Side-chain changes in a minibinder against an SGNH hydrolase-type esterase

The target is an SGNH hydrolase-type esterase domain-containing protein from Microbacteriaceae.

Target sequence: MSDTETPRPDSAPDGPLLLLGDSLTEGGPWQEAFPDREVVNAGRSGDTTADIAARLEEVVAARPAAVVLMAGTNESRRATVEQVVRGLEDILFQLRHELPDARLVVASVLPRERERADWIREVNIHVRQFAPTVKAEFLDLWPVFAEEDGELRAEYTPDRLHLTEAGYAAWAGELRTLLEPQA

Starting binder sequence: MREFLKQYEGQKALDVFPSFMYYIADNVKTEEELEEFLEIIKELFDEDIEWYVEKFRFHFEIVR

A model of the two together, with the target as the first chain:
Amino acid sequence: MSDTETPRPDSAPDGPLLLLGDSLTEGGPWQEAFPDREVVNAGRSGDTTADIAARLEEVVAARPAAVVLMAGTNESRRATVEQVVRGLEDILFQLRHELPDARLVVASVLPRERERADWIREVNIHVRQFAPTVKAEFLDLWPVFAEEDGELRAEYTPDRLHLTEAGYAAWAGELRTLLEPQA
Amino acid sequence: MREFLKQYEGQKALDVFPSFMYYIADNVKTEEELEEFLEIIKELFDEDIEWYVEKFRFHFEIVR
Repeated sequence: MSDTETPRPDSAPDGPLLLLGDSLTEGGPWQEAFPDREVVNAGRSGDTTADIAARLEEVVAARPAAVVLMAGTNESRRATVEQVVRGLEDILFQLRHELPDARLVVASVLPRERERADWIREVNIHVRQFAPTVKAEFLDLWPVFAEEDGELRAEYTPDRLHLTEAGYAAWAGELRTLLEPQA
Repeated sequence: MREFLKQYEGQKALDVFPSFMYYIADNVKTEEELEEFLEIIKELFDEDIEWYVEKFRFHFEIVR
């Protein structure tokens, strides 16, 4: 390894695609959605941004080529916008520090009940603006998942939080488009 | 530096954070300039911004 550090390409294209998040991430059929690459599903039910930050060592140990972060949903009832944004930013700072060459994607927090839409959209505005500062990409899922009033589209959810198979197919499709553009 | 940064006086740190990240990347090349930047921004906000100060230091050290 040390003899190859200088002449070796700095990118690490062979590592897994790692999905990092909460139960929404945990429930996704990610390996089936990306059958031609290794996928690590690092979703964990109930996780807040602080919970995810506390376990980043295992994310780094997986040596991912790309990390896709979606979190903040579990804080939407109790945390301020600033608290969630700082939590997401802290995760992205740490990931960029530990994985200087990995592709980092942060996805928008998905819509839920329309009553929370303004809060969620404000989080997404700040995270979108932040992402490029650490060379992360923002995956905007809001237009795909939200009704005009900010309600999570009924076809994508049975309960205004969890996703149907159609919802996961839509998420995976947007992610694939971002990760694998027609070259 | 100070003249430019004073335009943000009275705003919330949350709202200006990305702008300050870009400013550092474009305009702050030395540790002396970083310390000047940090001293100025500590004067601009009524809120406790220590979390943001620590992130600016982290970003400067890592991205440089």

Nothing here has been measured in an assay: all structures and all effects on binding are predictions from a model.

1. The first change to the binder, H59F, is predicted to improve affinity for the target greatly. In the starting design, H59 lies in helix 4 and rests against the target's T133. The phenylalanine meets the target's F93 instead, and the binder's W51 picks up a contact with the target's D90. Since the binder's F17, M21, K55 and F58 already gather around F93, a nonpolar ring probably completes this cluster better than a polar imidazole does. H59F is kept, and this variant becomes the baseline, the best design so far and the one on which the next change is made.

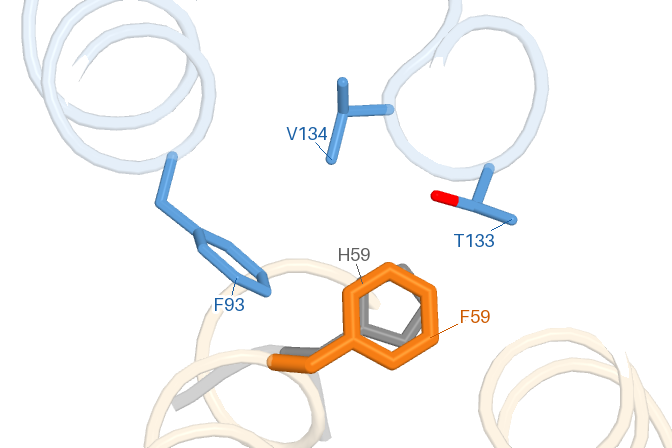
H59F beside the target's F93, T133 and V134, with the old side chain in gray, the new one in orange and the target's residues in blue. In every panel, a dashed line is a polar contact in that particular model; the text follows the consensus of the predictions, so the two can differ.

2. When introduced into this binder, L14V severely impairs predicted binding. L14, in helix 2, spans the target's E82, V85 and H126. Valine is one carbon shorter and keeps the first two contacts but no longer reaches H126. The neighboring binder residue D15 forms a hydrogen bond to that histidine, which evidently does not make up the difference. The likely lesson is that position 14 needs reach as well as hydrophobicity. Leucine stays.

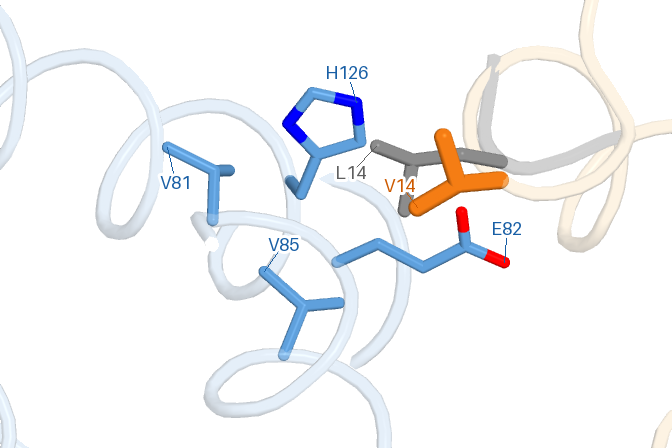
L14V with the target's V81, E82, V85 and H126.

3. Made on the baseline, D15T produces a large loss in predicted binding. D15, in helix 2, only grazes the target's H126, yet with threonine there the model cannot place the binder reliably. So light a contact does not explain so large an effect. The carboxylate may be useful near the histidine, or the β-branched threonine may sit poorly in the helix, but both ideas are conjecture. The change is dropped.

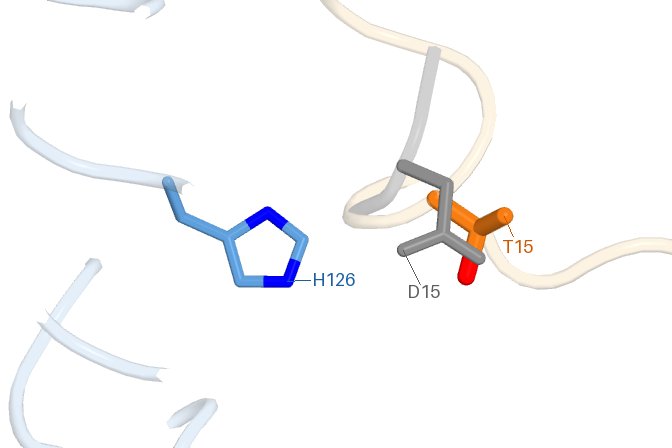
D15T with the target's H126.

4. The change W51F is expected to weaken affinity sharply. W51, in helix 4 of the binder, lies against the target's R86 and D90, and the phenylalanine variant has no dependable bound arrangement to inspect. An indole offers a broader, more electron-rich face than a phenyl ring and is a good partner for arginine. That may be why aromatic character alone is not enough on this charged stretch of the target. Tryptophan is retained.

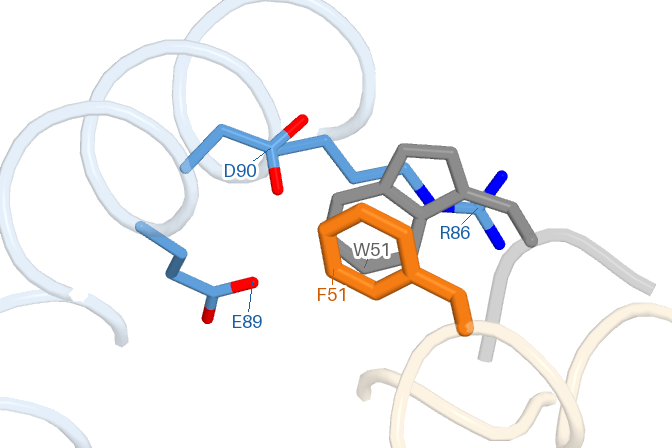
W51F with the target's R86, E89 and D90.

5. In this binder, F56L improves computed binding. Neither phenylalanine nor leucine at this helix 4 position touches the target consistently. Elsewhere, the binder's D15 gains a hydrogen bond to the target's H126, while its W51 loses contact with the target's D90. These shifts do not clearly account for the gain, and the same hydrogen bond appears in the much poorer L14V variant. An indirect effect on how the binder's helices settle together is plausible. F56L joins H59F in the baseline.

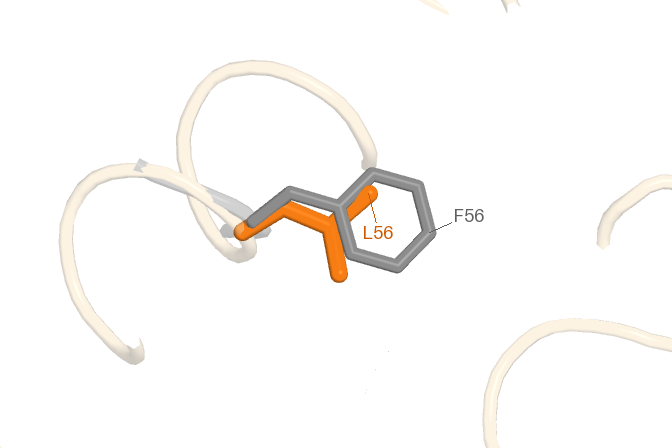
F56L, with no target residue close enough to be drawn.

6. Introduced into the baseline, F58L produces a loss in predicted binding. F58, in helix 4, contacts the target's F93 and H97, and leucine contacts the same pair, so the identity of the partners does not explain the result. Both are ring-bearing residues, however, and a flat aromatic side chain may fit against them more closely than a smaller, branched one. F58 remains.

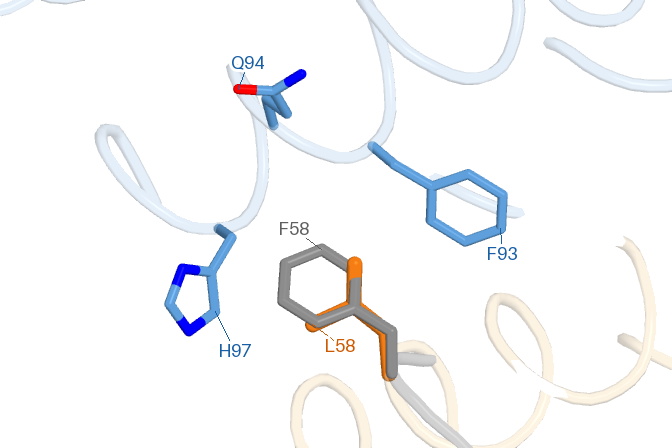
F58L with the target's F93, Q94 and H97.

7. With L14D, the model predicts weaker affinity for the target. The binder adopts a different pose: the leucine's contacts with the target's E82, V85 and H126 are gone, and D14 instead makes a backbone hydrogen bond with the target's K135. In the original pose, aspartate would put a short, negatively charged side chain next to a valine and a glutamate, which probably disfavors that arrangement. The new hydrogen bond belongs to another way of docking and says little about improving the original one. The baseline is unchanged.

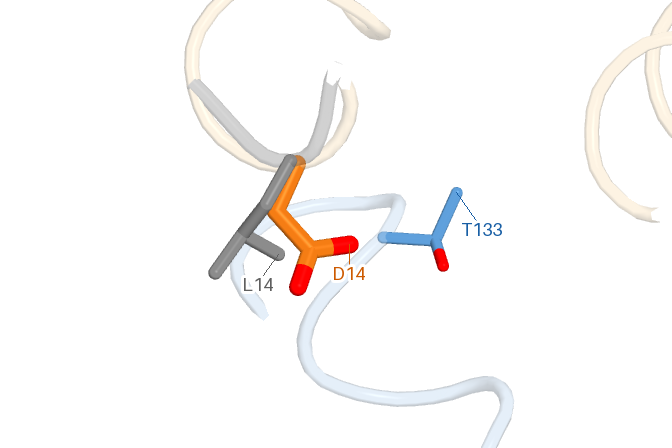
L14D with the target's T133, the old binder being laid onto the new pose.

8. When placed in this binder, Y52R has essentially no effect on predicted binding. Y52, in helix 4, hydrogen-bonds to the target's E82 and leans on its R86. Arginine forms salt bridges with the target's E82 and E89, but also brings its positive charge close to R86. Attraction and repulsion may roughly cancel, as can happen on a surface where acidic and basic residues are mixed. With no clear gain, tyrosine is kept.

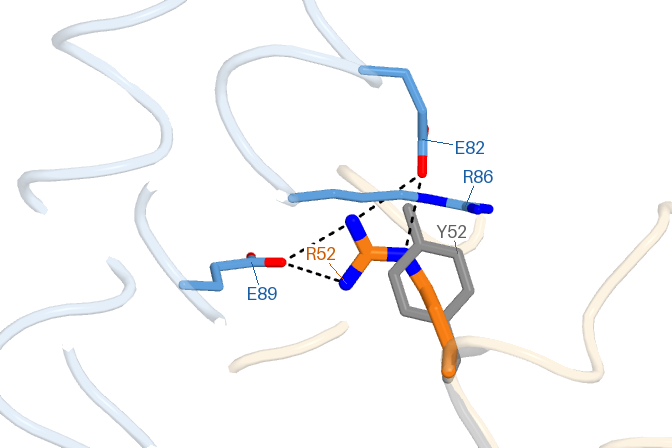
Y52R with the target's E82, R86 and E89.

9. Applied to the baseline, F59L causes a steep loss in modelled binding. The binder's F59 at this stage contacts both F93 and V134 of the target, whereas leucine holds no lasting contact with the target at all. Taken with the earlier histidine, this suggests two requirements at position 59. Histidine has a ring but is polar, leucine is nonpolar but has less reach, and phenylalanine supplies both the size and the nonpolar surface. F59 stays.

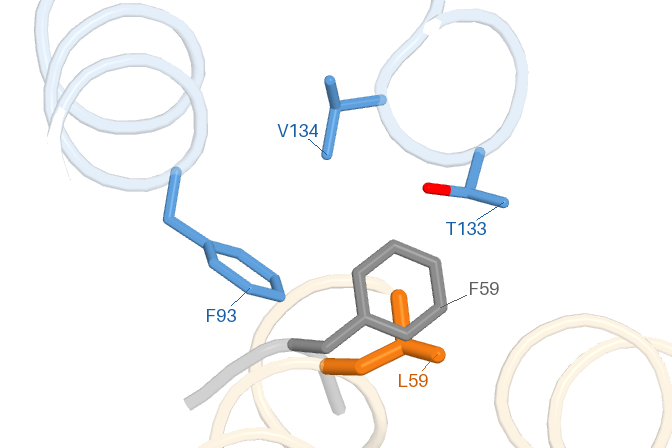
F59L with the target's F93, T133 and V134.

10. The change L14A is predicted to weaken affinity greatly. Cutting this helix 2 side chain back to a methyl group removes most of the surface that lies against the target's E82, V85 and H126, and the model no longer settles on a trustworthy complex. Alanine favors helices, so lost packing is a likelier cause than a disturbed helix. This agrees with the valine and aspartate variants, and leucine is again retained.

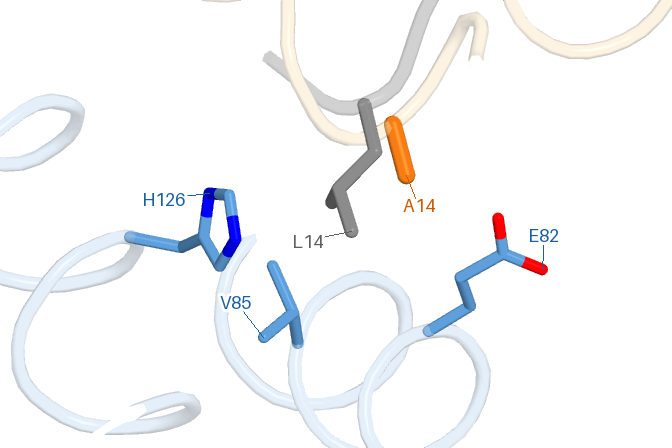
L14A with the target's E82, V85 and H126.

11. When introduced into this binder, M21L improves predicted binding. Methionine and leucine at this helix 2 position touch the same target residues, F93, F130 and T133. The visible differences lie in the binder's helix 4, where W51 regains the target's D90 and I62 comes into contact with the target's F93. Leucine is similar in volume to methionine but less flexible, and it may seat in this hydrophobic patch in a way that lets both helices fit more snugly. M21L is carried forward with H59F and F56L.

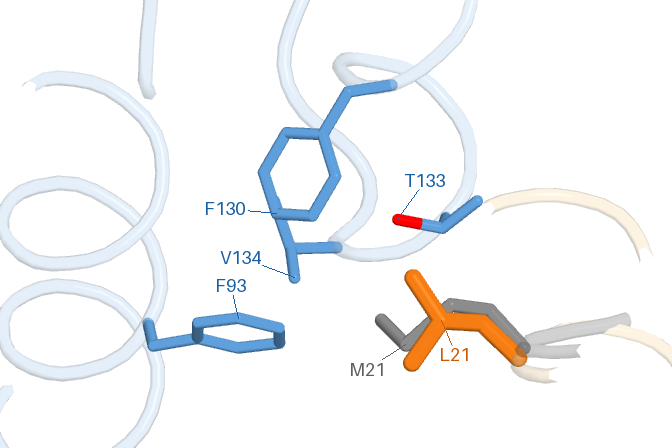
M21L with the target's F93, F130, T133 and V134.

12. Made on the baseline, K55R produces a large drop in computed binding. K55, in helix 4, forms a salt bridge with the target's D90 and lies against its F93, and arginine does both as well. The contacts therefore leave the drop unexplained. One possibility is that the wide guanidinium group fits less easily among the side chains surrounding F93. Preserving a charge does not guarantee an equivalent fit, and lysine stays.

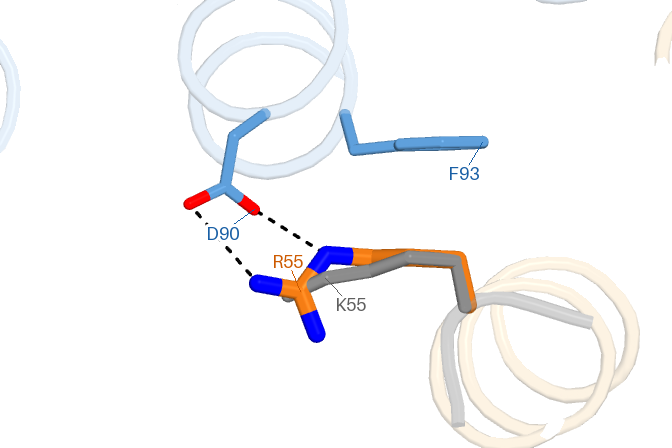
K55R with the target's D90 and F93.

13. The change I62R leaves predicted affinity about where it is. I62, near the end of helix 4, touches the target's F93 and H97. Arginine gives up F93, stays against H97 and adds a backbone hydrogen bond with it, while the binder's V63 gains a contact with the target's R96. The new contacts seem to offset the lost one, suggesting that this edge of the interface can accept quite different chemistry. The baseline keeps isoleucine.

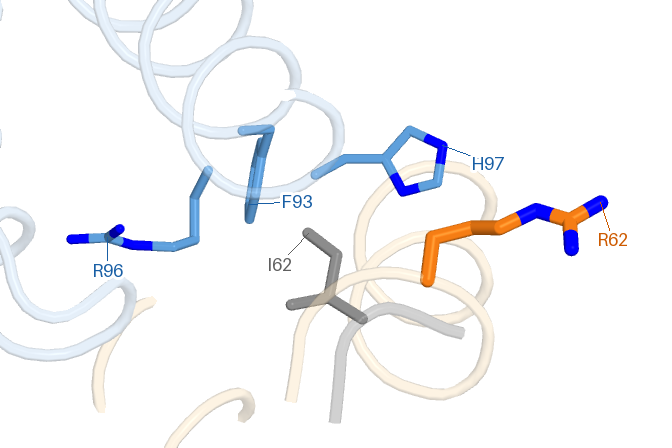
I62R with the target's F93, R96 and H97.

14. In this binder, L21F badly impairs predicted binding. L21 fits against the target's F93, F130 and T133, but with phenylalanine the model finds no convincing placement for the binder. Because methionine is accommodated and leucine does better, the probable limit is space: a rigid, larger ring may not fit between the two target phenylalanines. An aromatic neighborhood does not always call for another aromatic residue. L21 is retained.

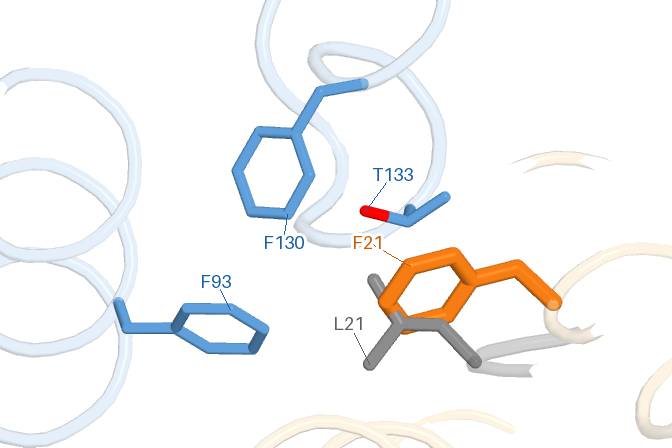
L21F with the target's F93, F130 and T133.

15. Introduced into the baseline, L14F produces no net change in predicted binding. Phenylalanine keeps the leucine's contacts with the target's E82, V85 and H126 and extends to V81. The binder's loop residue E47 also ceases to lie close to the like-charged E82 of the target. Neither apparent advantage yields a clear gain. Across its variants, position 14 seems to need a hydrophobic side chain of at least leucine's size, with little reward for more. Leucine stays.

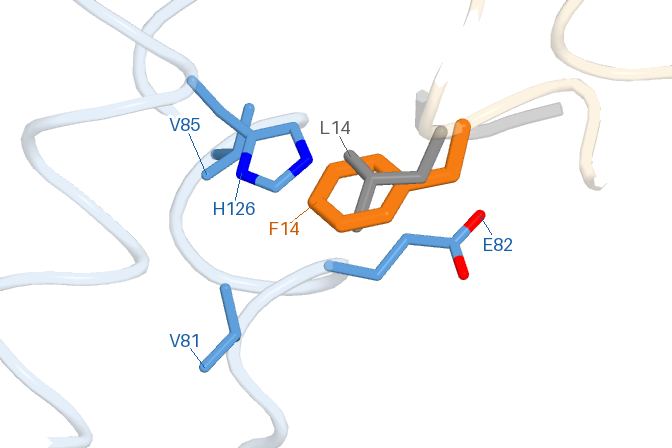
L14F with the target's V81, E82, V85 and H126.

The best design overall carries M21L, F56L and H59F. It is predicted to bind far better than the starting design, and its interface is modelled with confidence.

Final binder sequence: MREFLKQYEGQKALDVFPSFLYYIADNVKTEEELEEFLEIIKELFDEDIEWYVEKLRFFFEIVR

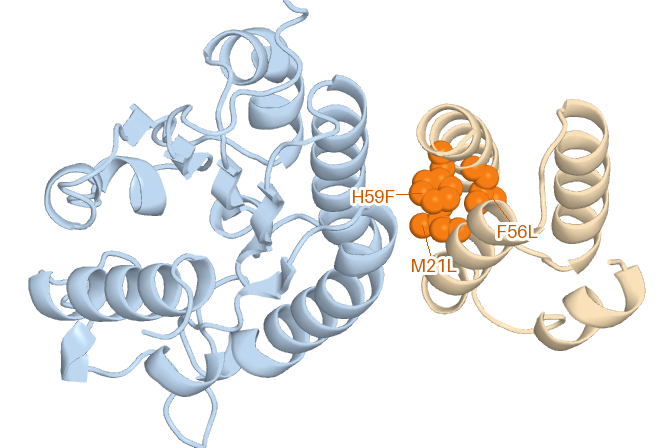
The whole final complex, with the target in pale blue, the binder in pale orange and the side chains that differ from the start as orange spheres.

The predictions favor a binder that surrounds the target's F93 and covers the nearby F130, T133 and V134 with well-fitted nonpolar side chains. Binder positions 17, 21, 58 and 59 form this center, although F17 is never varied. Phenylalanine is preferred at 58 and especially at 59, while 21 does best with leucine. Position 14 needs a large hydrophobic residue, leucine or phenylalanine, to span the target's V85 and H126. Along the charged stretch, the model favors tryptophan at 51 against the target's R86 and lysine at 55 paired with its D90. It also prefers aspartate to threonine at 15 and leucine to phenylalanine at 56, for reasons the contacts leave unclear.

Positions 52 and 62 accept arginine without a predicted benefit. The choices to avoid are small or acidic residues at 14, phenylalanine at 21 or 51, leucine at 58 or 59, and arginine at 55. On this target, the predictions reward side chains of matching size and shape more than added salt bridges or hydrogen bonds.